Engineer: The target is a DUF2283 domain-containing protein from Amycolatopsis: MNYPRVRWDRSANAASIDLGESSGPRRGLPVEDGDGNVVAVLRFSPEGELVEVELLEADVQLPKIFRD

The starting nanobody, numbered sequentially along its chain, is: QVQLQESGGGLVQAGGSLRLSCAASGTIFNIDFMGWYRQAPGKERELVAGIILDVITKYADSVKGRFTISRDNAKNTVYLQMNSLKPEDTAVYYCAVGRTAIVSPGDERSYWGQGTQVTVSS

Backbone model:
């Protein structure tokens, strides 16, 4: 398994930057913009490692080179 | 094993309203997303609305201000209130659950309902 891995889904307008595997339930931390909108979710393993960054507005957040 | 049952679809005139519901049964572990995708004939499936981490709502731009998603955690049920319906909202609506908002058919740990038809006449 090669990390980091970028997954992009146009149908969901979402992307995921996978950074590692989790041995158990992940814990999510929402990230807000300056207007209080949640634009990303950081997910951590039970041990506290960052394993995923999910982007919820991928059409504006994900650099174009990763959408091809 | 998770099973999803959609209900509430039907035929409605433009400007009308419908309320969809999706009840989840079975073992739900490490699920961070519940929501709705839709697919119109000849078009690709698209995310309509979802709830992430039980509280964060995400909407497609085409439905913002008209559709509202909500969840009853005690019943493992998600609802989609659809107001000001337009003919372009006509589609099969699928309840979906997964570990992220990216819920692909055939993906491990993703679960899909059988779909409910929504038809909006002009």
């Amino acid at each position: 398994m090669n990390y980091p891995r970028v997954r992009w889904d146009r149908s969901a307008n979402a992307a995921s930057i996978d950074l590692g595997e989790s041995s158990g339930p992940r814990r999510g931390l929402p990230v807000e913009d300056g207007d209080g909108n949640v634009v990303a979710v950081l997910r951590f393993s039970p041990e506290g490692e960052l394993v995923e960054v999910e982007l919820l507005e991928a059409d504006v957040q994900l650099p174009k080179i990763f959408r091809d | 094993q998770v099973q999803l049952q959609e209900s509430g679809g039907g035929l409605v005139q433009a400007g009308g309203s419908l309320r969809l519901s999706c009840a989840a049964s079975g073992t739900i572990f490490n699920i961070d997303f519940m929501g709705w995708y839709r697919q119109a004939p000849g078009k690709e499936r698209e995310l309509v609305a979802g709830i992430i981490l039980d509280v964060i709502t995400k909407y497609a731009d085409s439905v913002k201000g008209r559709f509202t998603i909500s969840r009853d955690n005690a019943k493992n049920t998600v609802y989609l209130q659809m107001n000001s319906l337009k003919p372009e909202d006509t589609a099969v609506y699928y309840c979906a659950v997964g570990r992220t908002a990216i819920v692909s058919p055939g993906d491990e740990r993703s679960y899909w309902g059988q779909g409910t038809q929504v038809t909006v006449s002009s």

Analyst: All structures and binding effects here come from computation rather than measurement.

Engineer: The first round changes the nanobody's Ile52 to Tyr in CDR2, and Ala101 to His and Ser104 to Arg in CDR3. Ile52 rests against target Leu56, Ala101's backbone hydrogen-bonds to target Glu54, and Ser104 has no steady partner. What happens?

Analyst: Predicted affinity decreases sharply, and the starting design remains the reference. No reliable binding arrangement emerges. All three side chains grow, so crowding is possible.

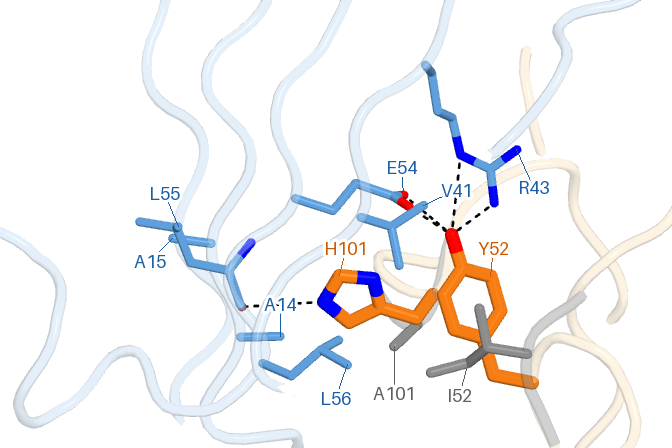
Ala101 to His and Ile52 to Tyr near target Glu54 and Leu56, with old side chains gray, new ones orange and target residues blue. Each close-up shows one of several predicted models, with close polar atoms joined by dashes; the discussion ignores those that don't recur across predictions.

Engineer: What about Ser104 to Leu alone, at that unengaged position?

Analyst: It is expected to enhance affinity and becomes the reference. Leucine lies against target Arg7, probably using the nonpolar stretch of that side chain. Framework Tyr37 also gains a hydrogen bond to target Asp9.

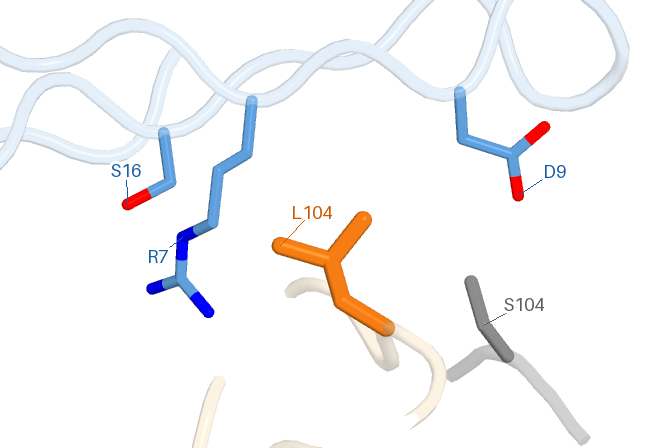
Ser104 to Leu beside target Arg7, Asp9 and Ser16.

Engineer: Next come Ala101 to Pro and Asp107 to Leu in CDR3. Ala101 bonds to target Glu54, and Asp107 forms a salt bridge with target Arg7.

Analyst: The pair is computed to be strongly unfavorable, leaving the complex uncertain. Proline lacks a backbone NH and leucine lacks charge, so either could break a polar link.

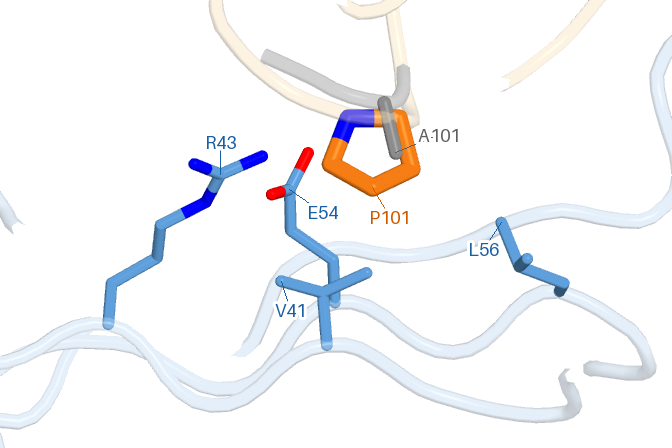
Ala101 to Pro near target Arg43 and Glu54, overlaid on the reference pose.

Engineer: And Asp32 to Glu in CDR1, with Ala101 to Gly and Leu104 to Asn? The originals contact target Arg43, Glu54 and Arg7, respectively.

Analyst: Predicted affinity decreases, and the nanobody shifts. Glu32 bridges to both target Arg26 and Arg43, but Gly101 and Asn104 only graze the surface. The weaker CDR3 contacts may outweigh the added salt bridge.

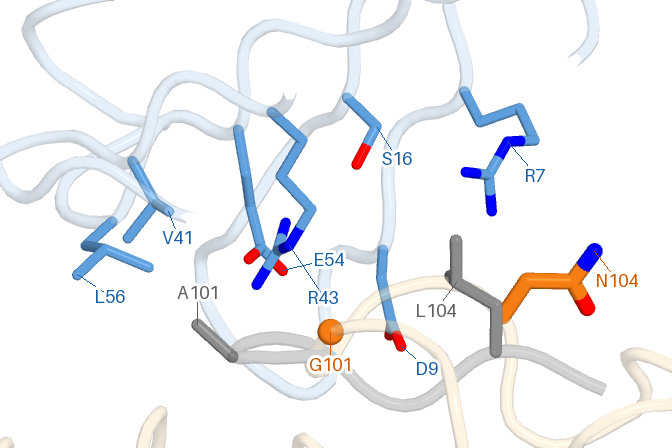
Ala101 to Gly and Leu104 to Asn, with target Arg7, Arg43 and Glu54.

Engineer: Suppose we take Asp32 to Tyr, Ile102 to Val and Leu104 to Ser. Asp32 pairs with target Arg43 and Leu104 touches Arg7, while Ile102 in CDR3 meets target Ala14, Ala15, Glu54 and Leu56.

Analyst: That is expected to reduce affinity greatly. Tyr32 touches Arg43 without a salt bridge, and Ser104 disengages. Val102 settles against target Arg7 and Ala14 through Ser16, so the damage may come from the other two substitutions.

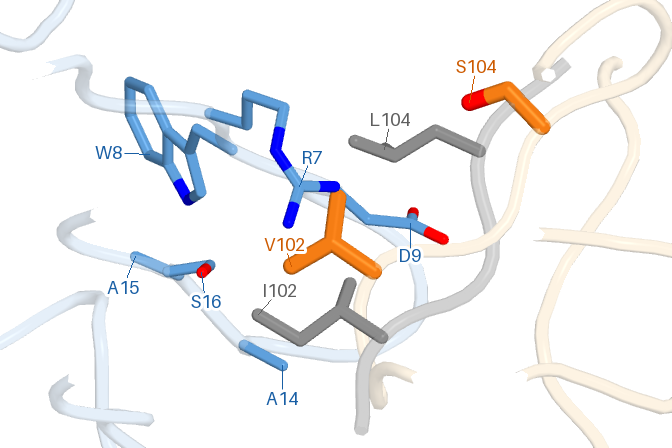
Ile102 to Val and Leu104 to Ser near target Arg7, Ala14 and Ser16, with the reference overlaid on the new pose.

Engineer: How about Lys58 to Asn in CDR2 and Arg109 to Glu in CDR3? Lys58 hydrogen-bonds to the target backbone at Ala12, Asn13 and Leu56. Arg109 bridges to target Glu52, though it lies near target Arg7 and Arg26.

Analyst: Predicted affinity falls steeply, with no dependable placement of the nanobody. Asparagine may be too short to reach those backbone oxygens, and glutamate could repel Glu52.

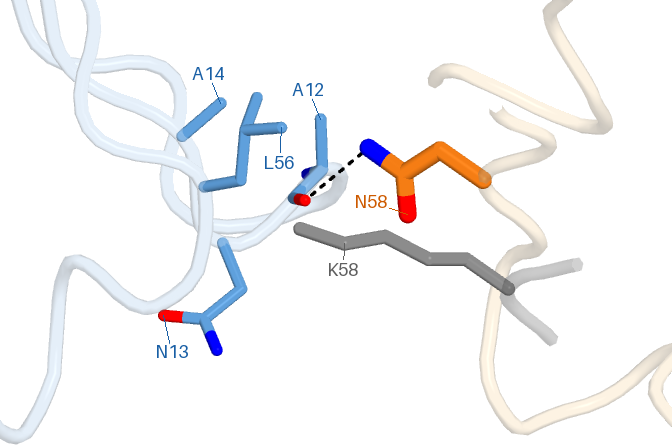
Lys58 to Asn beside target Ala12, Asn13 and Leu56.

Engineer: What follows from Ala101 to Ser and Asp107 to Lys, where the originals hold target Glu54 and Arg7?

Analyst: The combination is computed to be very unfavorable. The pose moves, Ser101 hydrogen-bonds to target Glu52 instead, and Lys107 finds no lasting partner. Reversing the charge beside Arg7 is a plausible cause.

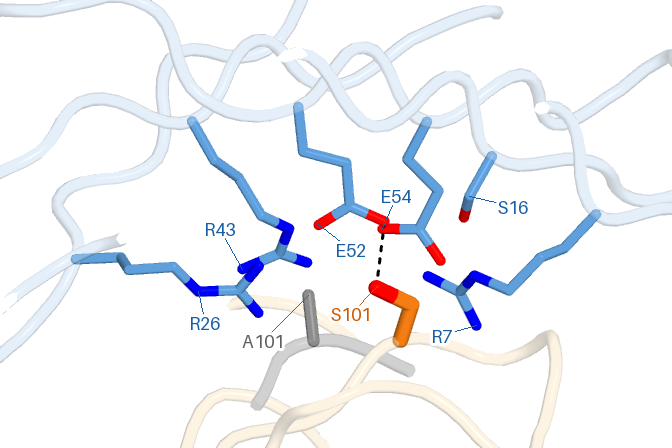
Ala101 to Ser near target Glu52 and Glu54, with the reference overlaid on the new pose.

Engineer: Now Leu53 to Ser and Ile56 to Leu in CDR2, plus Thr100 to Tyr in CDR3. The old residues lean on target Pro30, Val38 and Glu54, in that order.

Analyst: A large decrease in affinity is predicted, and the binding mode is unresolved. Serine gives up nonpolar surface and tyrosine may crowd its site, but their effects cannot be separated.

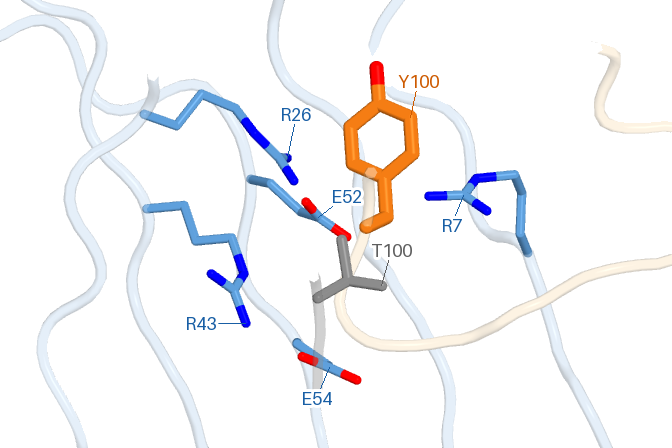
Thr100 to Tyr among target Arg43, Glu52 and Glu54.

Engineer: Take Leu53 to Phe, Ile56 to Val and Ala101 to Tyr, starting from contacts with target Pro30, Val38 and Glu54.

Analyst: These are expected to reduce affinity substantially. All three keep their partners, while Phe53 adds target Val41 and Tyr101 adds target Ala12, Ala14 and Leu56. However, the nanobody shifts and loses framework hydrogen bonds to target Asp9 and Ser11, perhaps to accommodate the rings.

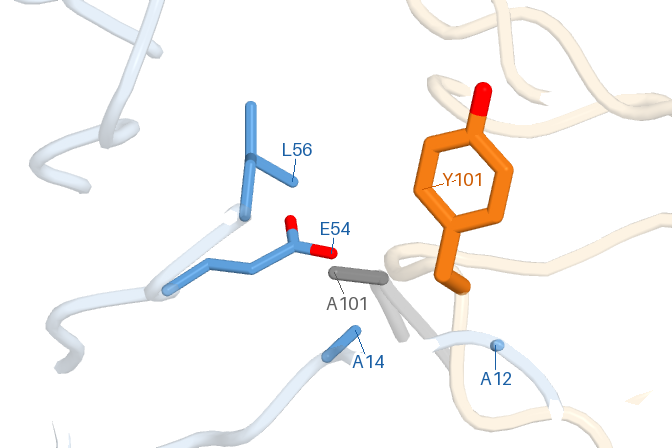
Ala101 to Tyr near target Ala12, Ala14, Glu54 and Leu56, with the reference overlaid on the new pose.

Engineer: Leu104 and Asp107 both engage target Arg7. What do Leu104 to Trp and Asp107 to Glu do?

Analyst: They are computed to be unfavorable. Trp104 spreads across target Arg7, Trp8 and Asp9, and Glu107 keeps the salt bridge. Yet the pose shifts, parting Leu53 from target Pro30, so the extra bulk may cost fit elsewhere.

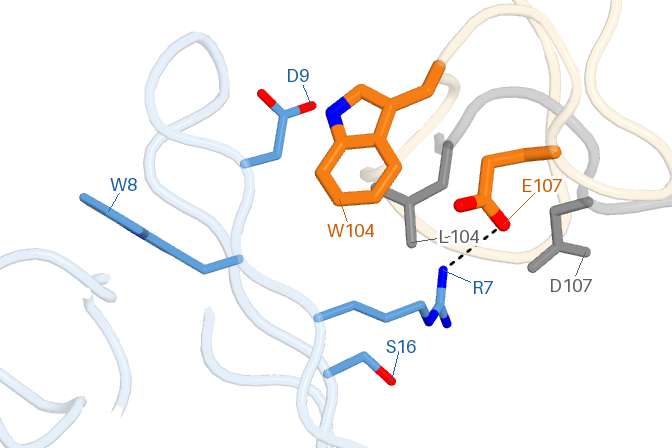
Leu104 to Trp and Asp107 to Glu beside target Arg7, Trp8 and Asp9.

Engineer: In CDR1, Asn30 has no steady target contact in this reference. What about Asn30 to Glu?

Analyst: Predicted affinity decreases considerably. Glu30 makes no steady contact either, and the small rearrangements elsewhere do not explain the drop.

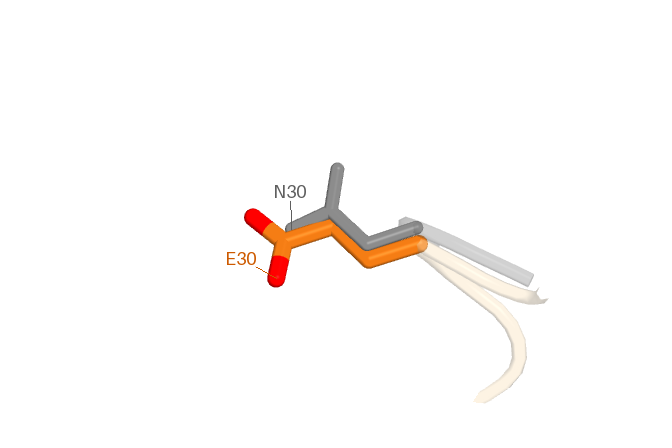
Asn30 to Glu, with no target residue close enough to be drawn.

Engineer: Consider Arg99 to Lys, Ile102 to Glu and Arg109 to Lys, all in CDR3. Arg99 brushes target Arg43, Ile102 covers target Ala14, Ala15 and Leu56, and Arg109 pairs with target Glu52.

Analyst: The set is computed to be highly unfavorable and yields no trustworthy complex. The lysines preserve charge, so placing an acid against that nonpolar patch is the leading suspect.

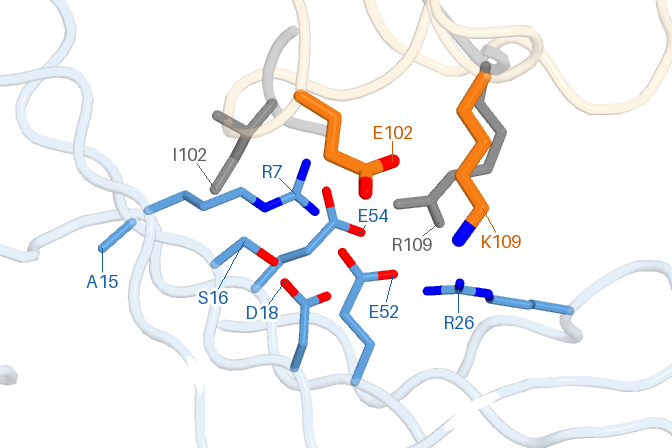
Ile102 to Glu and Arg109 to Lys near target Ala15, Glu52 and Glu54, overlaid on the reference pose.

Engineer: Then Lys58 to Arg, Thr100 to Asn and Ile102 to Val? Lys58 bonds to the target backbone, Thr100 rests on target Glu54, and Ile102 sits at target Ala14 and Ala15.

Analyst: Predicted affinity increases, and all three carry forward into the reference. In a shifted pose, Arg58 keeps the backbone bonds and also lies against target Leu56. Asn100 hydrogen-bonds to target Arg7, Ser16 and Glu52, plausibly because its amide both donates and accepts. Val102's backbone bonds to Arg7, while Leu104 moves to target Asp9. No single substitution can take the credit.

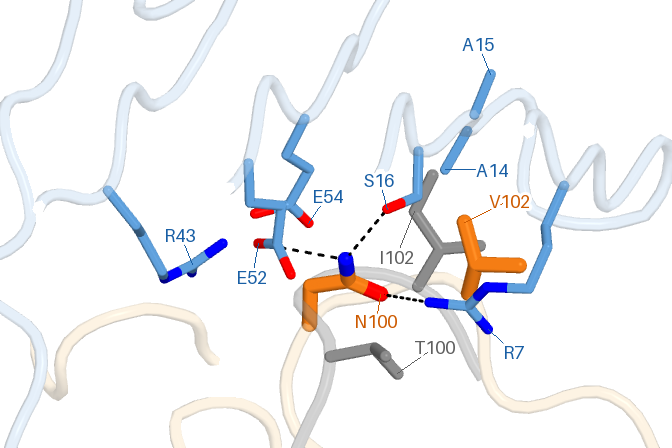
Ile102 to Val and Thr100 to Asn near target Arg7, Ser16 and Glu52, with the previous reference overlaid on the new pose.

Engineer: How does Ala101 to Leu fare alone, given alanine's backbone bond to target Glu54?

Analyst: It is expected to reduce affinity. The bond survives and leucine adds contacts with target Val41 and Leu56, so the contacts offer no clear explanation. Alanine may simply fit this spot best.

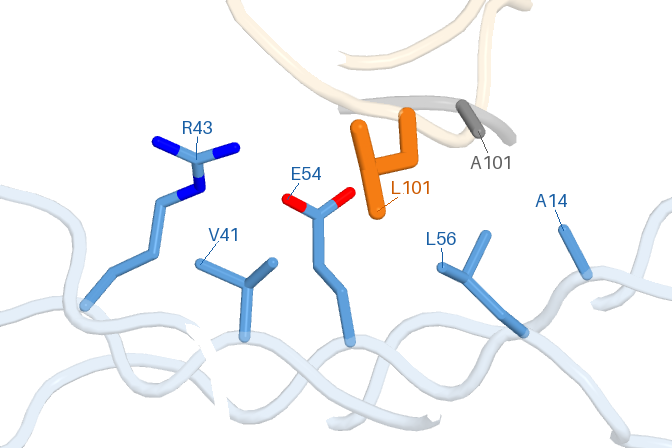
Ala101 to Leu among target Val41, Glu54 and Leu56.

Engineer: What of Phe29 to Val in CDR1, with Leu104 to Arg and Asp107 to Ser? Phe29 touches target Gly24 and Pro25, Leu104 touches target Asp9, and Asp107 bridges to target Arg5 and Arg7.

Analyst: Predicted affinity drops heavily, and no convincing arrangement is found. Removing an acid and adding a base near those arginines could be costly, as could losing the ring.

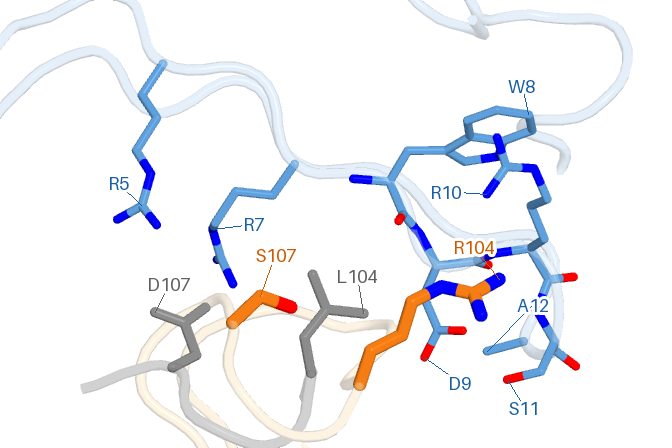
Leu104 to Arg and Asp107 to Ser near target Arg5, Arg7 and Asp9, overlaid on the reference pose.

Engineer: And Ile52 to Tyr, Arg58 to Tyr and Arg99 to Asp? The first two touch target Leu56, with Arg58 also bonding to the target backbone. Arg99 lies against the like-charged target Arg26.

Analyst: Together they are computed to be markedly unfavorable. Tyr52 hydrogen-bonds to target Arg43 and Glu54, and Asp99's backbone bonds to Arg43, but Tyr58 only skims target Ser11. Losing Arg58's bonds probably matters, and Asn30 also loses its bonds to the target's Gly24 and Arg26.

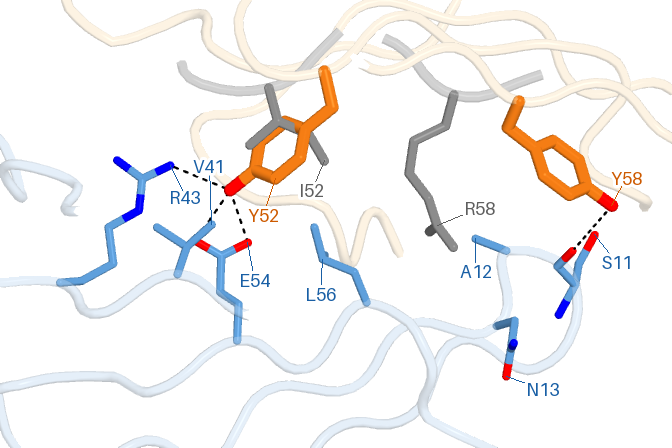
Ile52 to Tyr and Arg58 to Tyr near target Ser11, Arg43, Glu54 and Leu56.

Engineer: What about Arg99 to Tyr and Val103 to Thr in CDR3? Arg99 rests on target Arg26 and bonds to it through its own backbone, while Val103 hardly reaches target Asp9.

Analyst: This pair is expected to enhance affinity and becomes the reference. Tyr99 keeps both interactions with Arg26 without the positive charge, which probably relieves repulsion. Thr103 stays peripheral, though a contribution cannot be excluded.

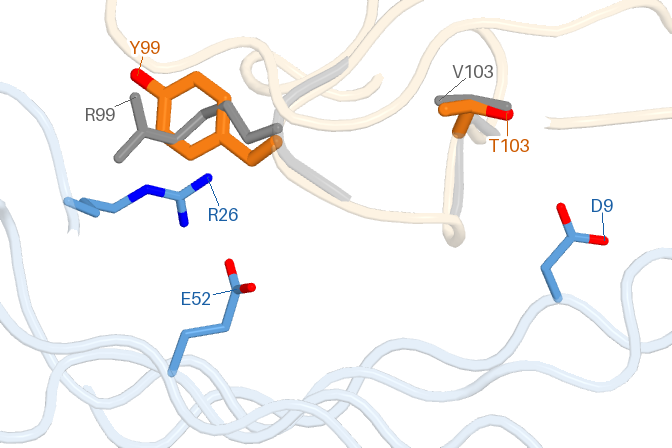
Arg99 to Tyr and Val103 to Thr, with target Asp9, Arg26 and Glu52.

Engineer: Which design is best overall?

Analyst: The latest reference, with predicted affinity far above the start and a confidently modelled interface. It carries Lys58 to Arg, Arg99 to Tyr, Thr100 to Asn, Ile102 to Val, Val103 to Thr and Ser104 to Leu: QVQLQESGGGLVQAGGSLRLSCAASGTIFNIDFMGWYRQAPGKERELVAGIILDVITRYADSVKGRFTISRDNAKNTVYLQMNSLKPEDTAVYYCAVGYNAVTLPGDERSYWGQGTQVTVSS

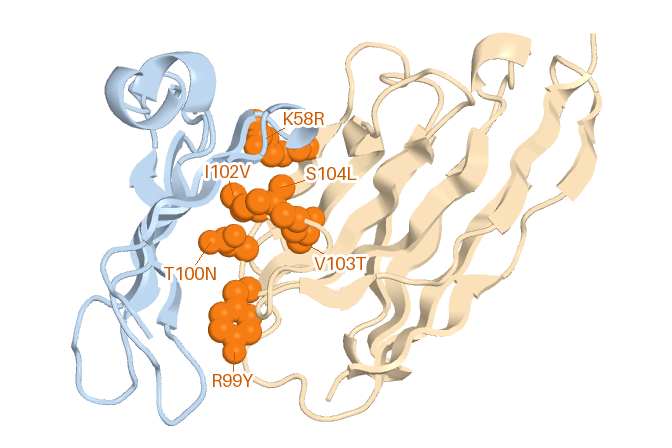
The whole final complex, with the target pale blue, the nanobody pale orange and side chains that differ from the start as orange spheres.

Engineer: So what does this target want from a binder?

Analyst: The predictions favor a closely fitting CDR3. That means a neutral ring at 99 against target Arg26, a compact amide at 100 for target Ser16 and Glu52, and alanine at 101 beside target Glu54. Valine at 102 and leucine at 104 supply moderate nonpolar bulk over the target's Arg7 to Asp9 and Ala14 to Ser16.

Around that loop, they favor acids at nanobody position 32, facing target Arg26 and Arg43, and at 107, facing target Arg5 and Arg7. Position 58 suits a long, basic donor for the target backbone, and Arg109 ends up paired with target Asp18 and Glu21. The aliphatic side chains at 52, 53 and 56 cover target Leu56, Pro30, Val41 and Val38.

The clearest things to avoid, each predicted to be unfavorable alone, are glutamate at 30 and leucine at 101. Combined substitutions also argue, less directly, against removing the charges at 32, 58 and 107, putting an acid at 102, or adding large rings just to gain contacts.